The target was a LuxR family regulatory protein from Actinomycetes, possibly a single domain of it, with the sequence: MAYALEESLAPTPPPPANEATAPLTRRERQVADLVARGMTNNEIAAELTISRRTAEGHVEHILTKLGFTSRAQIAAWAARHHEPEARNGSLSAP

The site was a largely helical surface with adjoining loops. The starting binder was a 120-residue nanobody: QVQLQESGGGSVQAGGSLRLSCVASGSSIIDFLVDWYRQAPGKQRELVAGIGTRGKTEYGDFVKGRFTISRDNAKNTVYLQMDSLKPEDTAVYYCAALNLPYAENDDWYWGHGTQVTVSS

Predicted complex (target, then binder):
């Protein structure tokens, strides 16, 4: 510890990270969205260019973070908190 | 940063047992995924066993119930109990850990490995 007190901390308190709607990390959000699309751990790994072990670890951590026990719960949660990245043009335009 | 140090390797006759330890320093591993991998000469590195933050375990198919992975977060240590060892288990065994809250990619930390030699 450089200081006994962290008095140098700015007046920017950290937001609560463990609420039910607390933000997932960027990677965890990507994984949750892929789970919502029905992808397996192997498919997620291929999509993100990571190992299956890492993809599985993220899914398990998301379950813990959100208080869920199943991938279906992640999918339902992601649908309610989905960022609009599903482009209508990608299916209707070449 | 976390550093991983394996120990417990050595020579044993077939049918024997060894217990490997992976001691972490520099950071708590409570939120880490921790795996044991092995690599024999001329072969690819392969998963032996893994243990998640909630204690969920996974084993390579070749293990067939002979090995048990466990973690003791209070000692910052992961163990691999290896029973009924066979000559084909001869390899360097590596501990690897992934810090899940901060892992965007395969940012695994690796130990230096410990040699396991099983003679017939």
């Amino acid at each position: 510890m450089a200081y006994a007190l962290e008095e140098s901390l700015a007046p920017t308190p950290p937001p609560p990270a463990n609420e039910a709607t607390a933000p997932l990390t960027r990677r965890e959000r990507q994984v949750a969205d892929l789970v919502a699309r029905g992808m397996t751990n192997n498919e997620i790994a291929a999509e993100l260019t990571i190992s299956r072990r890492t993809a599985e670890g993220h899914v398990e951590h998301i379950l813990t973070k959100l208080g869920f026990t199943s991938r279906a719960q992640i999918a339902a949660w992601a649908a309610r908190h989905h960022e609009p990245e599903a482009r209508n043009g990608s299916l209707s335009a070449p | 940063q976390v550093q991983l140090q394996e120990s417990g390797g050595g020579s044993v006759q077939a049918g024997g047992s060894l217990r490997l330890s992976c001691v972490a320093s520099g950071s708590s591993i409570i939120d880490f995924l921790v795996d044991w991998y092995r690599q024999a000469p001329g072969k690819q590195r392969e998963l032996v066993a893994g243990i998640g933050t909630r204690g969920k375990t996974e084993y390579g198919d070749f293990v067939k119930g002979r090995f048990t992975i466990s973690r003791d977060n209070a000692k910052n240590t992961v163990y691999l109990q290896m029973d009924s060892l066979k000559p084909e288990d001869t390899a360097v065994y590596y501990c690897a850990a992934l810090n899940l809250p901060y892992a965007e990619n395969d940012d695994w930390y690796w130990g230096h490995g410990t040699q396991v030699t099983v003679s017939s």

Residues were numbered sequentially along each chain, not by an antibody scheme. All structures and outcomes were computational predictions, untested by experiment.

The binder's CDR1 and CDR2 initially faced a charged stretch of the target comprising R52, R53, E56 and E60, while CDR3 reached target R27, I50, S51, T54, G57, H58 and H61. Each step altered the binder and was compared with the baseline, the best design up to that point.

Step 1 changed L to W at position 33 (CDR1) and D to L at position 106 (CDR3), and predicted affinity fell sharply. Binder L33 had packed against target R53, and binder D106 had hydrogen-bonded to target S51 and T54. The variant could not be placed reliably. Leucine's side chain cannot form those bonds, though tryptophan's bulk may also have interfered.

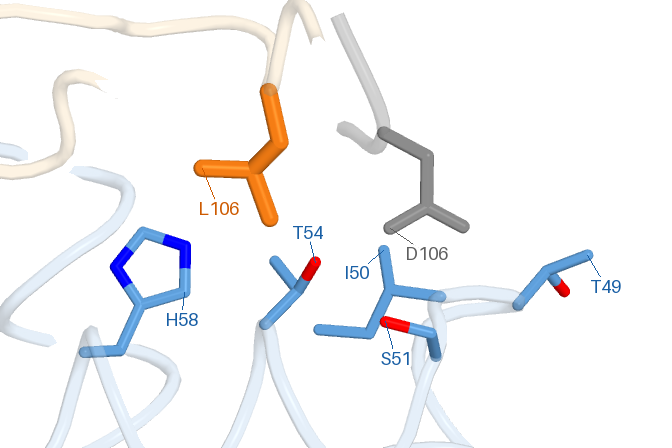
D to L at position 106 near target I50, S51 and T54, with the old side chain gray, the new one orange and target residues blue. These views use one predicted model apiece and draw its polar contacts as dashes; the discussion ignores those that don't recur across predictions.

Step 2 changed D to W at position 35 (CDR1) and D to V at position 106, with a strongly negative predicted effect. No dependable binding mode emerged. The substitutions removed both the carboxylate paired with target R53 and the one bonded to target S51 and T54, so either loss could have been responsible.

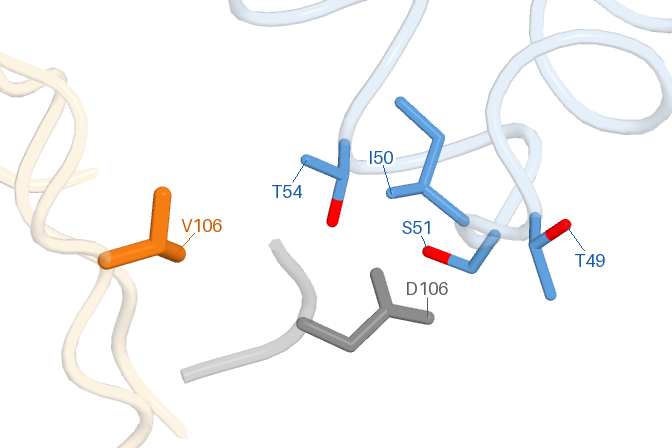
D to V at position 106, overlaid on the earlier pose, near target I50, S51 and T54.

Step 3 changed R to S at position 54 (CDR2), which left predicted affinity essentially unchanged. The arginine had formed a salt bridge with target E60, whereas serine only grazed target T64. Binder E58 also lost its bridge to target R52. Neither bridge appeared essential here, and the starting design remained the baseline.

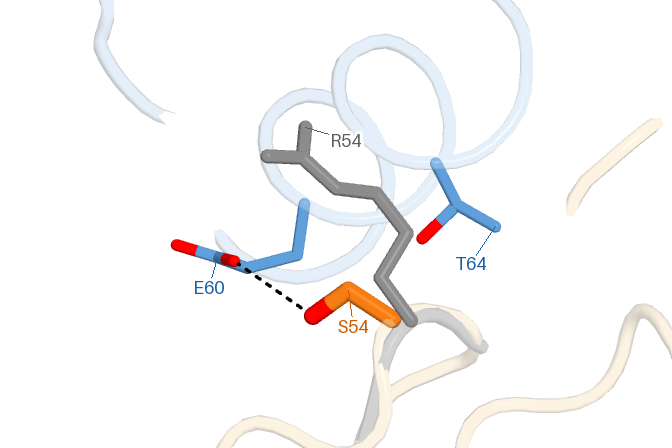
R to S at position 54 near target E60 and T64, with the old binder overlaid on the new pose.

Step 4 changed D to E at position 106 and W to R at position 108 (CDR3), and predicted affinity rose greatly. The longer glutamate kept the hydrogen bonds to target S51 and T54 and now packed against T54 as well as I50. Arginine preserved tryptophan's hydrogen bond to target T54 but not its packing on target R53. Elsewhere, binder D31 and T53 settled against target H61, while binder E58 lost its bridge to target R53. Neither substitution could be credited alone, and both entered the baseline.

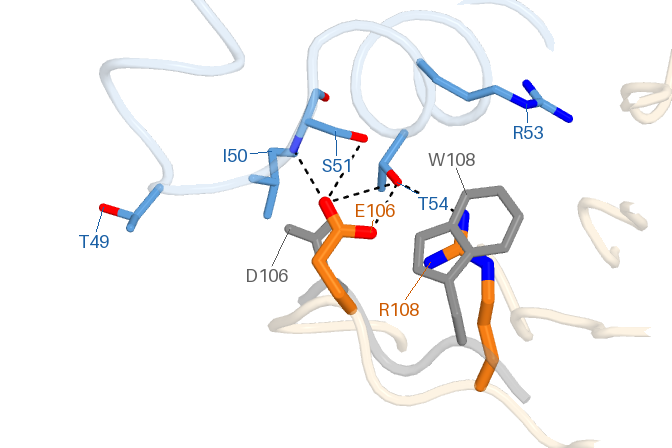
D to E at position 106 and W to R at position 108, near target I50, S51, R53 and T54.

Step 5 changed V to Q at position 34 (CDR1) and A to G at position 103 (CDR3), a pair expected to hurt severely. Binder V34 had scarcely met the target, and binder A103 had bonded to target R27 through its backbone, which glycine retains. These contacts did not explain why the pose became uncertain. A disturbed nanobody core or a looser loop was possible.

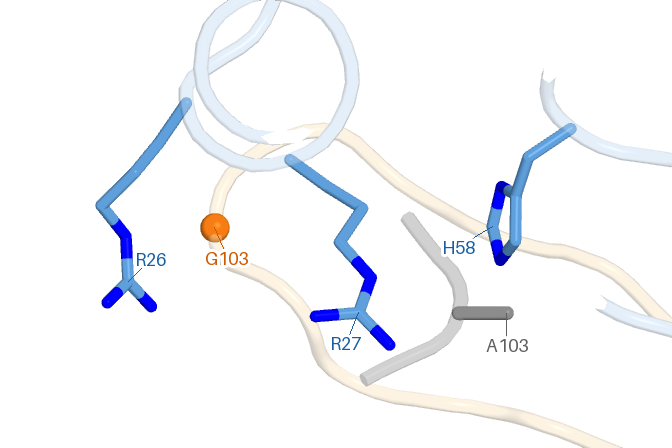
A to G at position 103, overlaid on the earlier pose, near target R26, R27 and H58.

In step 6, E to R at position 58 (CDR2) and L to I at position 100 (CDR3) lowered predicted affinity steeply, leaving no reliable pose. The first reversed a charge that had paired with target R52. The second moved the branch point of a side chain lying against target G57, H58 and H61. Repulsion and poorer fit were both plausible.

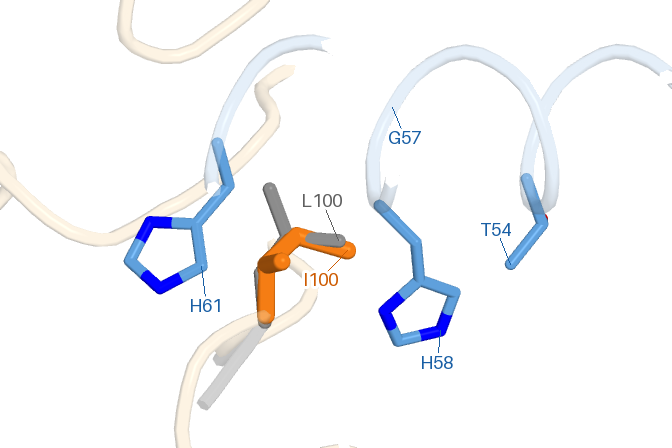
L to I at position 100, overlaid on the earlier pose, near target G57, H58 and H61.

Step 7 changed D to E at position 31 (CDR1) and D to S at position 35, and the predicted effect was strongly negative. Binder D31 had rested on target H61, and binder D35 had formed a salt bridge with target R53. The variant's placement was unresolved, perhaps because neutral serine could not replace that bridge.

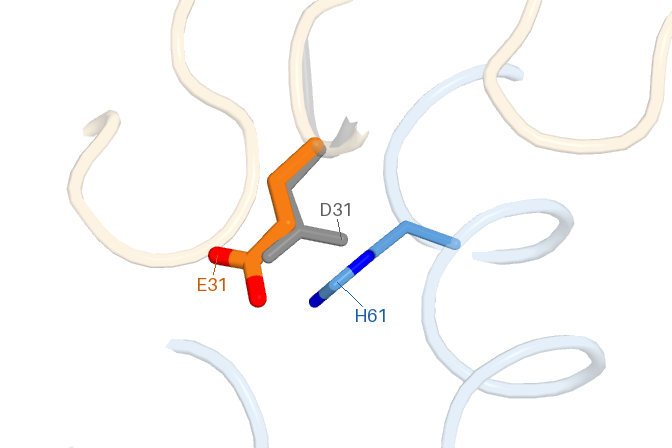
D to E at position 31, overlaid on the earlier pose, near target H61.

Step 8 changed P to D at position 101 and A to D at position 103, both in CDR3, and predicted affinity fell. Binder D101 still packed on target H61 and gained a salt bridge to target K65, but lost proline's backbone bond to target T25 and approached the like charge of target E28. Binder D103 hydrogen-bonded to target T25, R26 and R27, while binder E104 lost its hold on R27. Repulsion and loop rearrangement may have outweighed the new bonds.

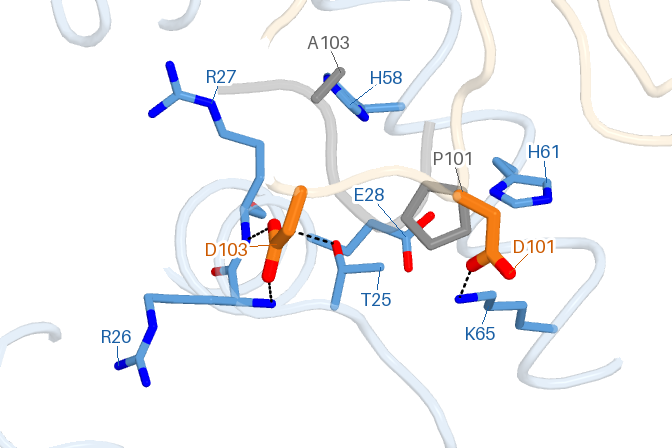
P to D at position 101 and A to D at position 103, near target T25, R27, E28, H61 and K65.

Step 9 changed L to R at position 100 and N to D at position 105 (CDR3), which was expected to hurt greatly. No trustworthy pose was found. Binder N105 had only brushed target R27 and I50, whereas binder L100 had packed on the helix around target G57, a surface that may suit a long, charged side chain poorly.

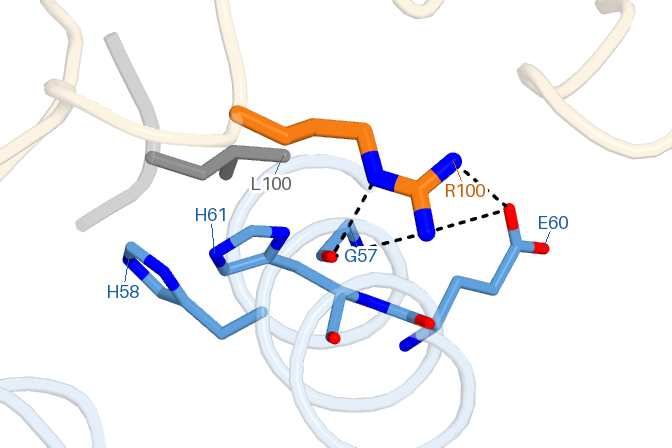
L to R at position 100 near target G57, H58, E60 and H61.

With L to F at position 33 and D to T at position 35 in step 10, predicted affinity dropped sharply. Both original residues had engaged target R53, by packing and by charge respectively. An aromatic ring may have crowded it, and threonine could not pair with its charge. The variant had no well-defined placement.

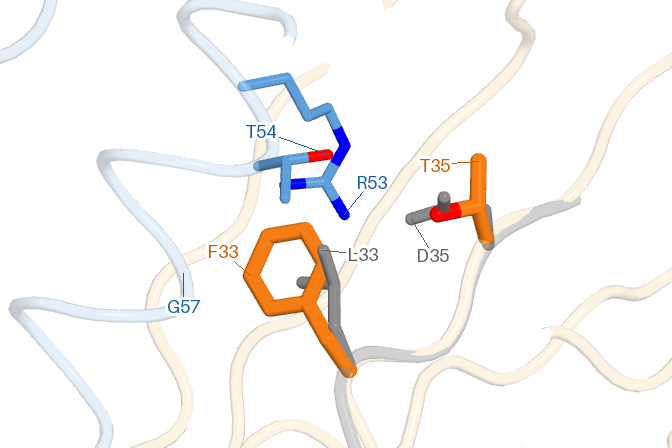
L to F at position 33 and D to T at position 35, overlaid on the earlier pose, near target R53, T54 and G57.

Step 11 changed G to W at position 50 (CDR2), with a negative predicted effect. Tryptophan packed against target R53, which glycine had hardly reached, and binder Y37 gained a hydrogen bond to that arginine. However, binder T53, R54 and K56 lost packing on target H61, L63 and E60, respectively, suggesting that the added bulk displaced CDR2.

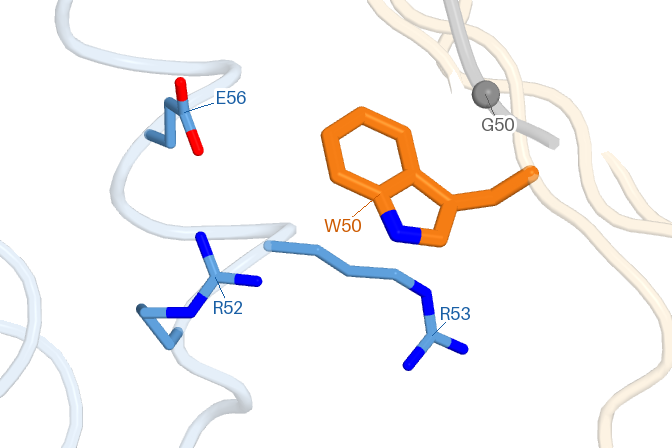
G to W at position 50 near target R52, R53 and E56.

Step 12 changed I to L at position 51 and T to I at position 53, both in CDR2, and predicted affinity fell far below the baseline. Binder position 51 remained marginal to the interface. Binder I53 packed on target E60 and H61 but lacked the hydroxyl that had bonded to target T64, and binder R54 lost its bridge to E60. The larger side chain may have shifted the loop.

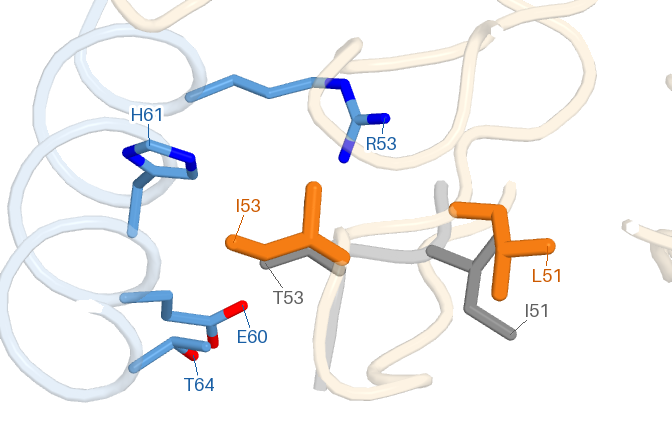
I to L at position 51 and T to I at position 53, near target R53, E60, H61 and T64.

Step 13 changed T to H at position 53 and N to D at position 105, with a large negative predicted effect. Histidine kept the bond to target T64, and aspartate gained bonds to target S51 and T54. Packing was lost, however, between binder R54 and target L63 and T64, and between binder L100 and target H58. Hydrogen bonding alone apparently did not ensure a good fit.

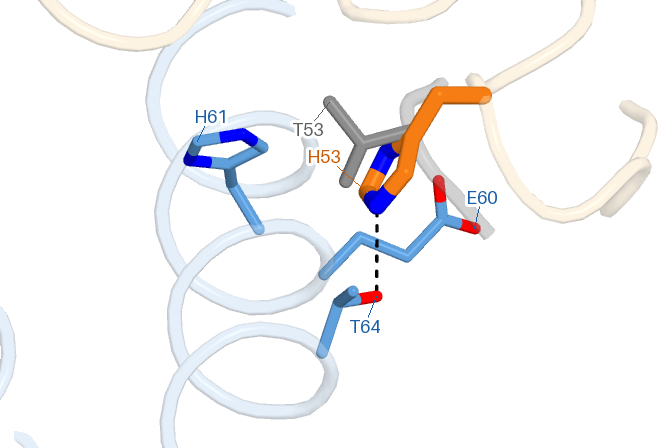
T to H at position 53 near target E60, H61 and T64.

In step 14, T to K at position 53 and E to S at position 106 were expected to hurt badly, and the pose became indeterminate. Lysine was much longer than the threonine beside target H61 and T64. Serine was probably too short to reproduce glutamate's bonds to target S51 and T54.

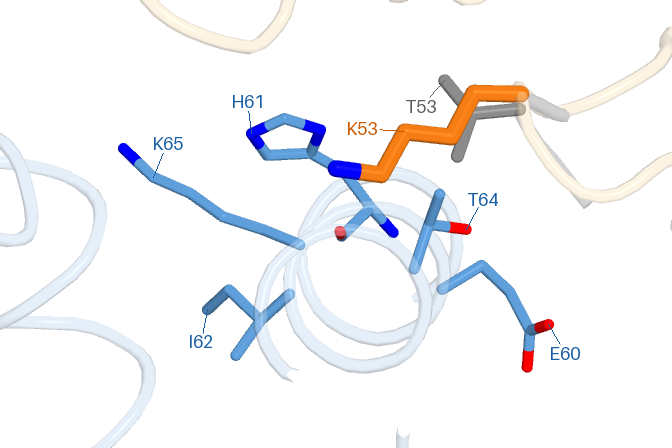
T to K at position 53, overlaid on the earlier pose, near target E60, H61, T64 and K65.

Step 15 changed only N to D at position 105, and predicted affinity declined. Aspartate made no persistent target contact. Binder Y102 lost its packing on target T25, and binder A103 and E104 lost bonds to target R27, suggesting that extra charge rearranged an already acidic loop. The larger losses in steps 9 and 13 implied that the accompanying substitutions there added harm.

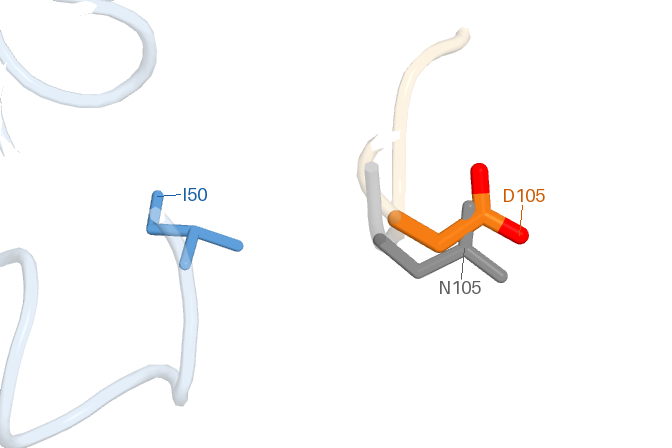
N to D at position 105 near target I50.

Step 16 changed L to M at position 33 and E to D at position 58, and the predicted effect was positive. Flexible methionine kept the packing on target R53 and extended it to target T54. The shorter acid paired with target R53 instead of R52, though it remained near the like charge of target E56. Their separate contributions were unknown, and both were carried forward.

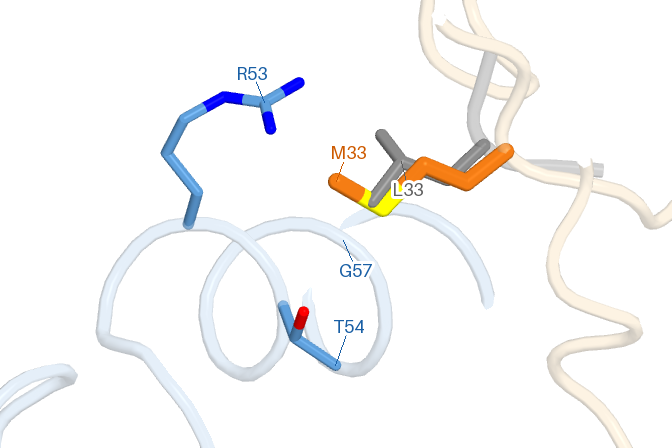
L to M at position 33 near target R53, T54 and G57.

Step 17 changed D to E at position 35 and Y to I at position 102 (CDR3), and predicted affinity fell substantially. Glutamate retained the salt bridge to target R53, but isoleucine lost tyrosine's packing on target T25. That loss was the visible difference, although strain from the longer acid could not be excluded.

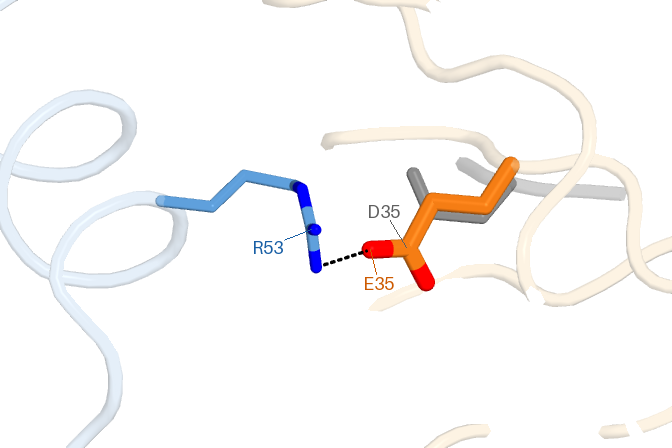
D to E at position 35 near target R53.

Step 18 changed R to S at position 54 on the current baseline, and predicted affinity rose. Arginine had bridged to target E60 and packed on it and on target L63 and T64. Serine instead hydrogen-bonded to E60 through both side chain and backbone, and the backbone of binder K56 also bonded to E60. The substitution was kept. Its neutral result in step 3 suggested that the benefit depended on the intervening changes.

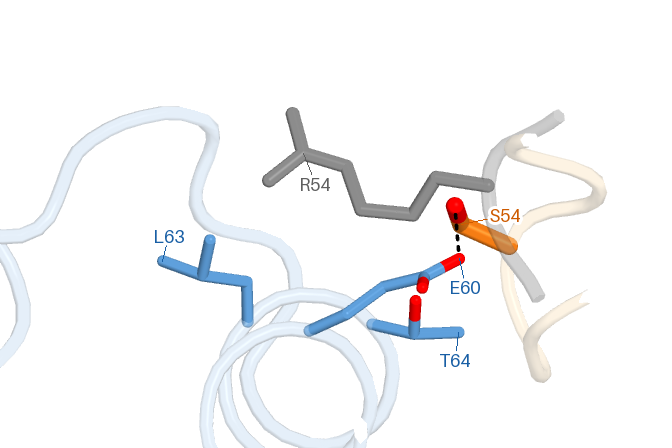
R to S at position 54 near target E60, L63 and T64.

Step 19 changed L to V at position 100 and E to D at position 104 (CDR3), which was expected to hurt considerably. Aspartate kept the backbone bond to target R27. Valine packed on target H58 and H61 and gained a backbone bond to H58, but no longer reached target G57. Binder S54 also lost its packing and backbone bond to target E60, so the shortening may have unsettled the wider interface.

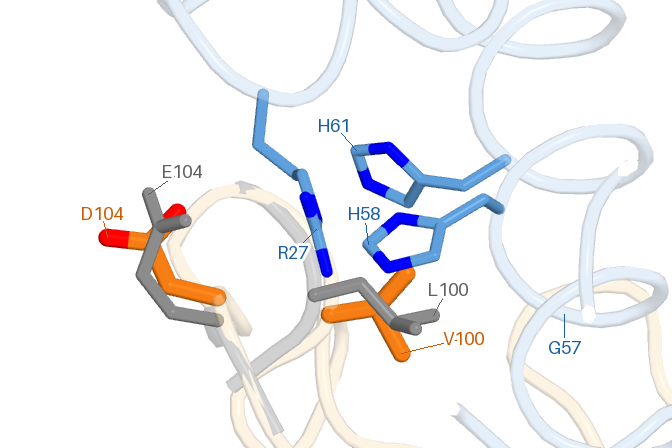
L to V at position 100 and E to D at position 104, near target R27, G57, H58 and H61.

The best design came from step 18 and differed from the start by M33, S54, D58, E106 and R108. Its predicted affinity was far higher and its modelled interface was confident. Its sequence was: QVQLQESGGGSVQAGGSLRLSCVASGSSIIDFMVDWYRQAPGKQRELVAGIGTSGKTDYGDFVKGRFTISRDNAKNTVYLQMDSLKPEDTAVYYCAALNLPYAENEDRYWGHGTQVTVSS

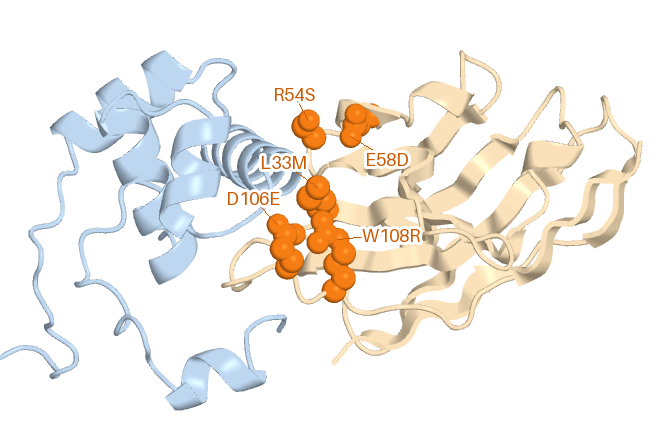
The final complex, with the target pale blue, the binder pale orange and the side chains that differ from the start as orange spheres.

The predictions favored surrounding target R53 with short acids at binder positions 35 and 58 and a flexible hydrophobic residue at 33. Target S51 and T54 suited glutamate at binder position 106, accompanied by arginine at 108 despite its proximity to target R53. The helix bearing target G57, H58 and H61 suited leucine at binder position 100 and a compact threonine at 53. Target E60 was best met by a small hydrogen-bonding residue at binder position 54, with binder K56 pairing with target E56. Binder residues 101 to 104 held target T25 and R27 through backbone bonds and tyrosine packing.

The predictions disfavored tryptophan at binder position 50 and an added acid at 105, each tested alone. On the weaker evidence of paired substitutions, they also disfavored aromatics at 33, loss of the carboxylate at 35, 58 or 106, larger residues at 53, replacement of L100 or Y102, and acids at 101 and 103. New local contacts were generally not expected to help when packing elsewhere in the loops was lost.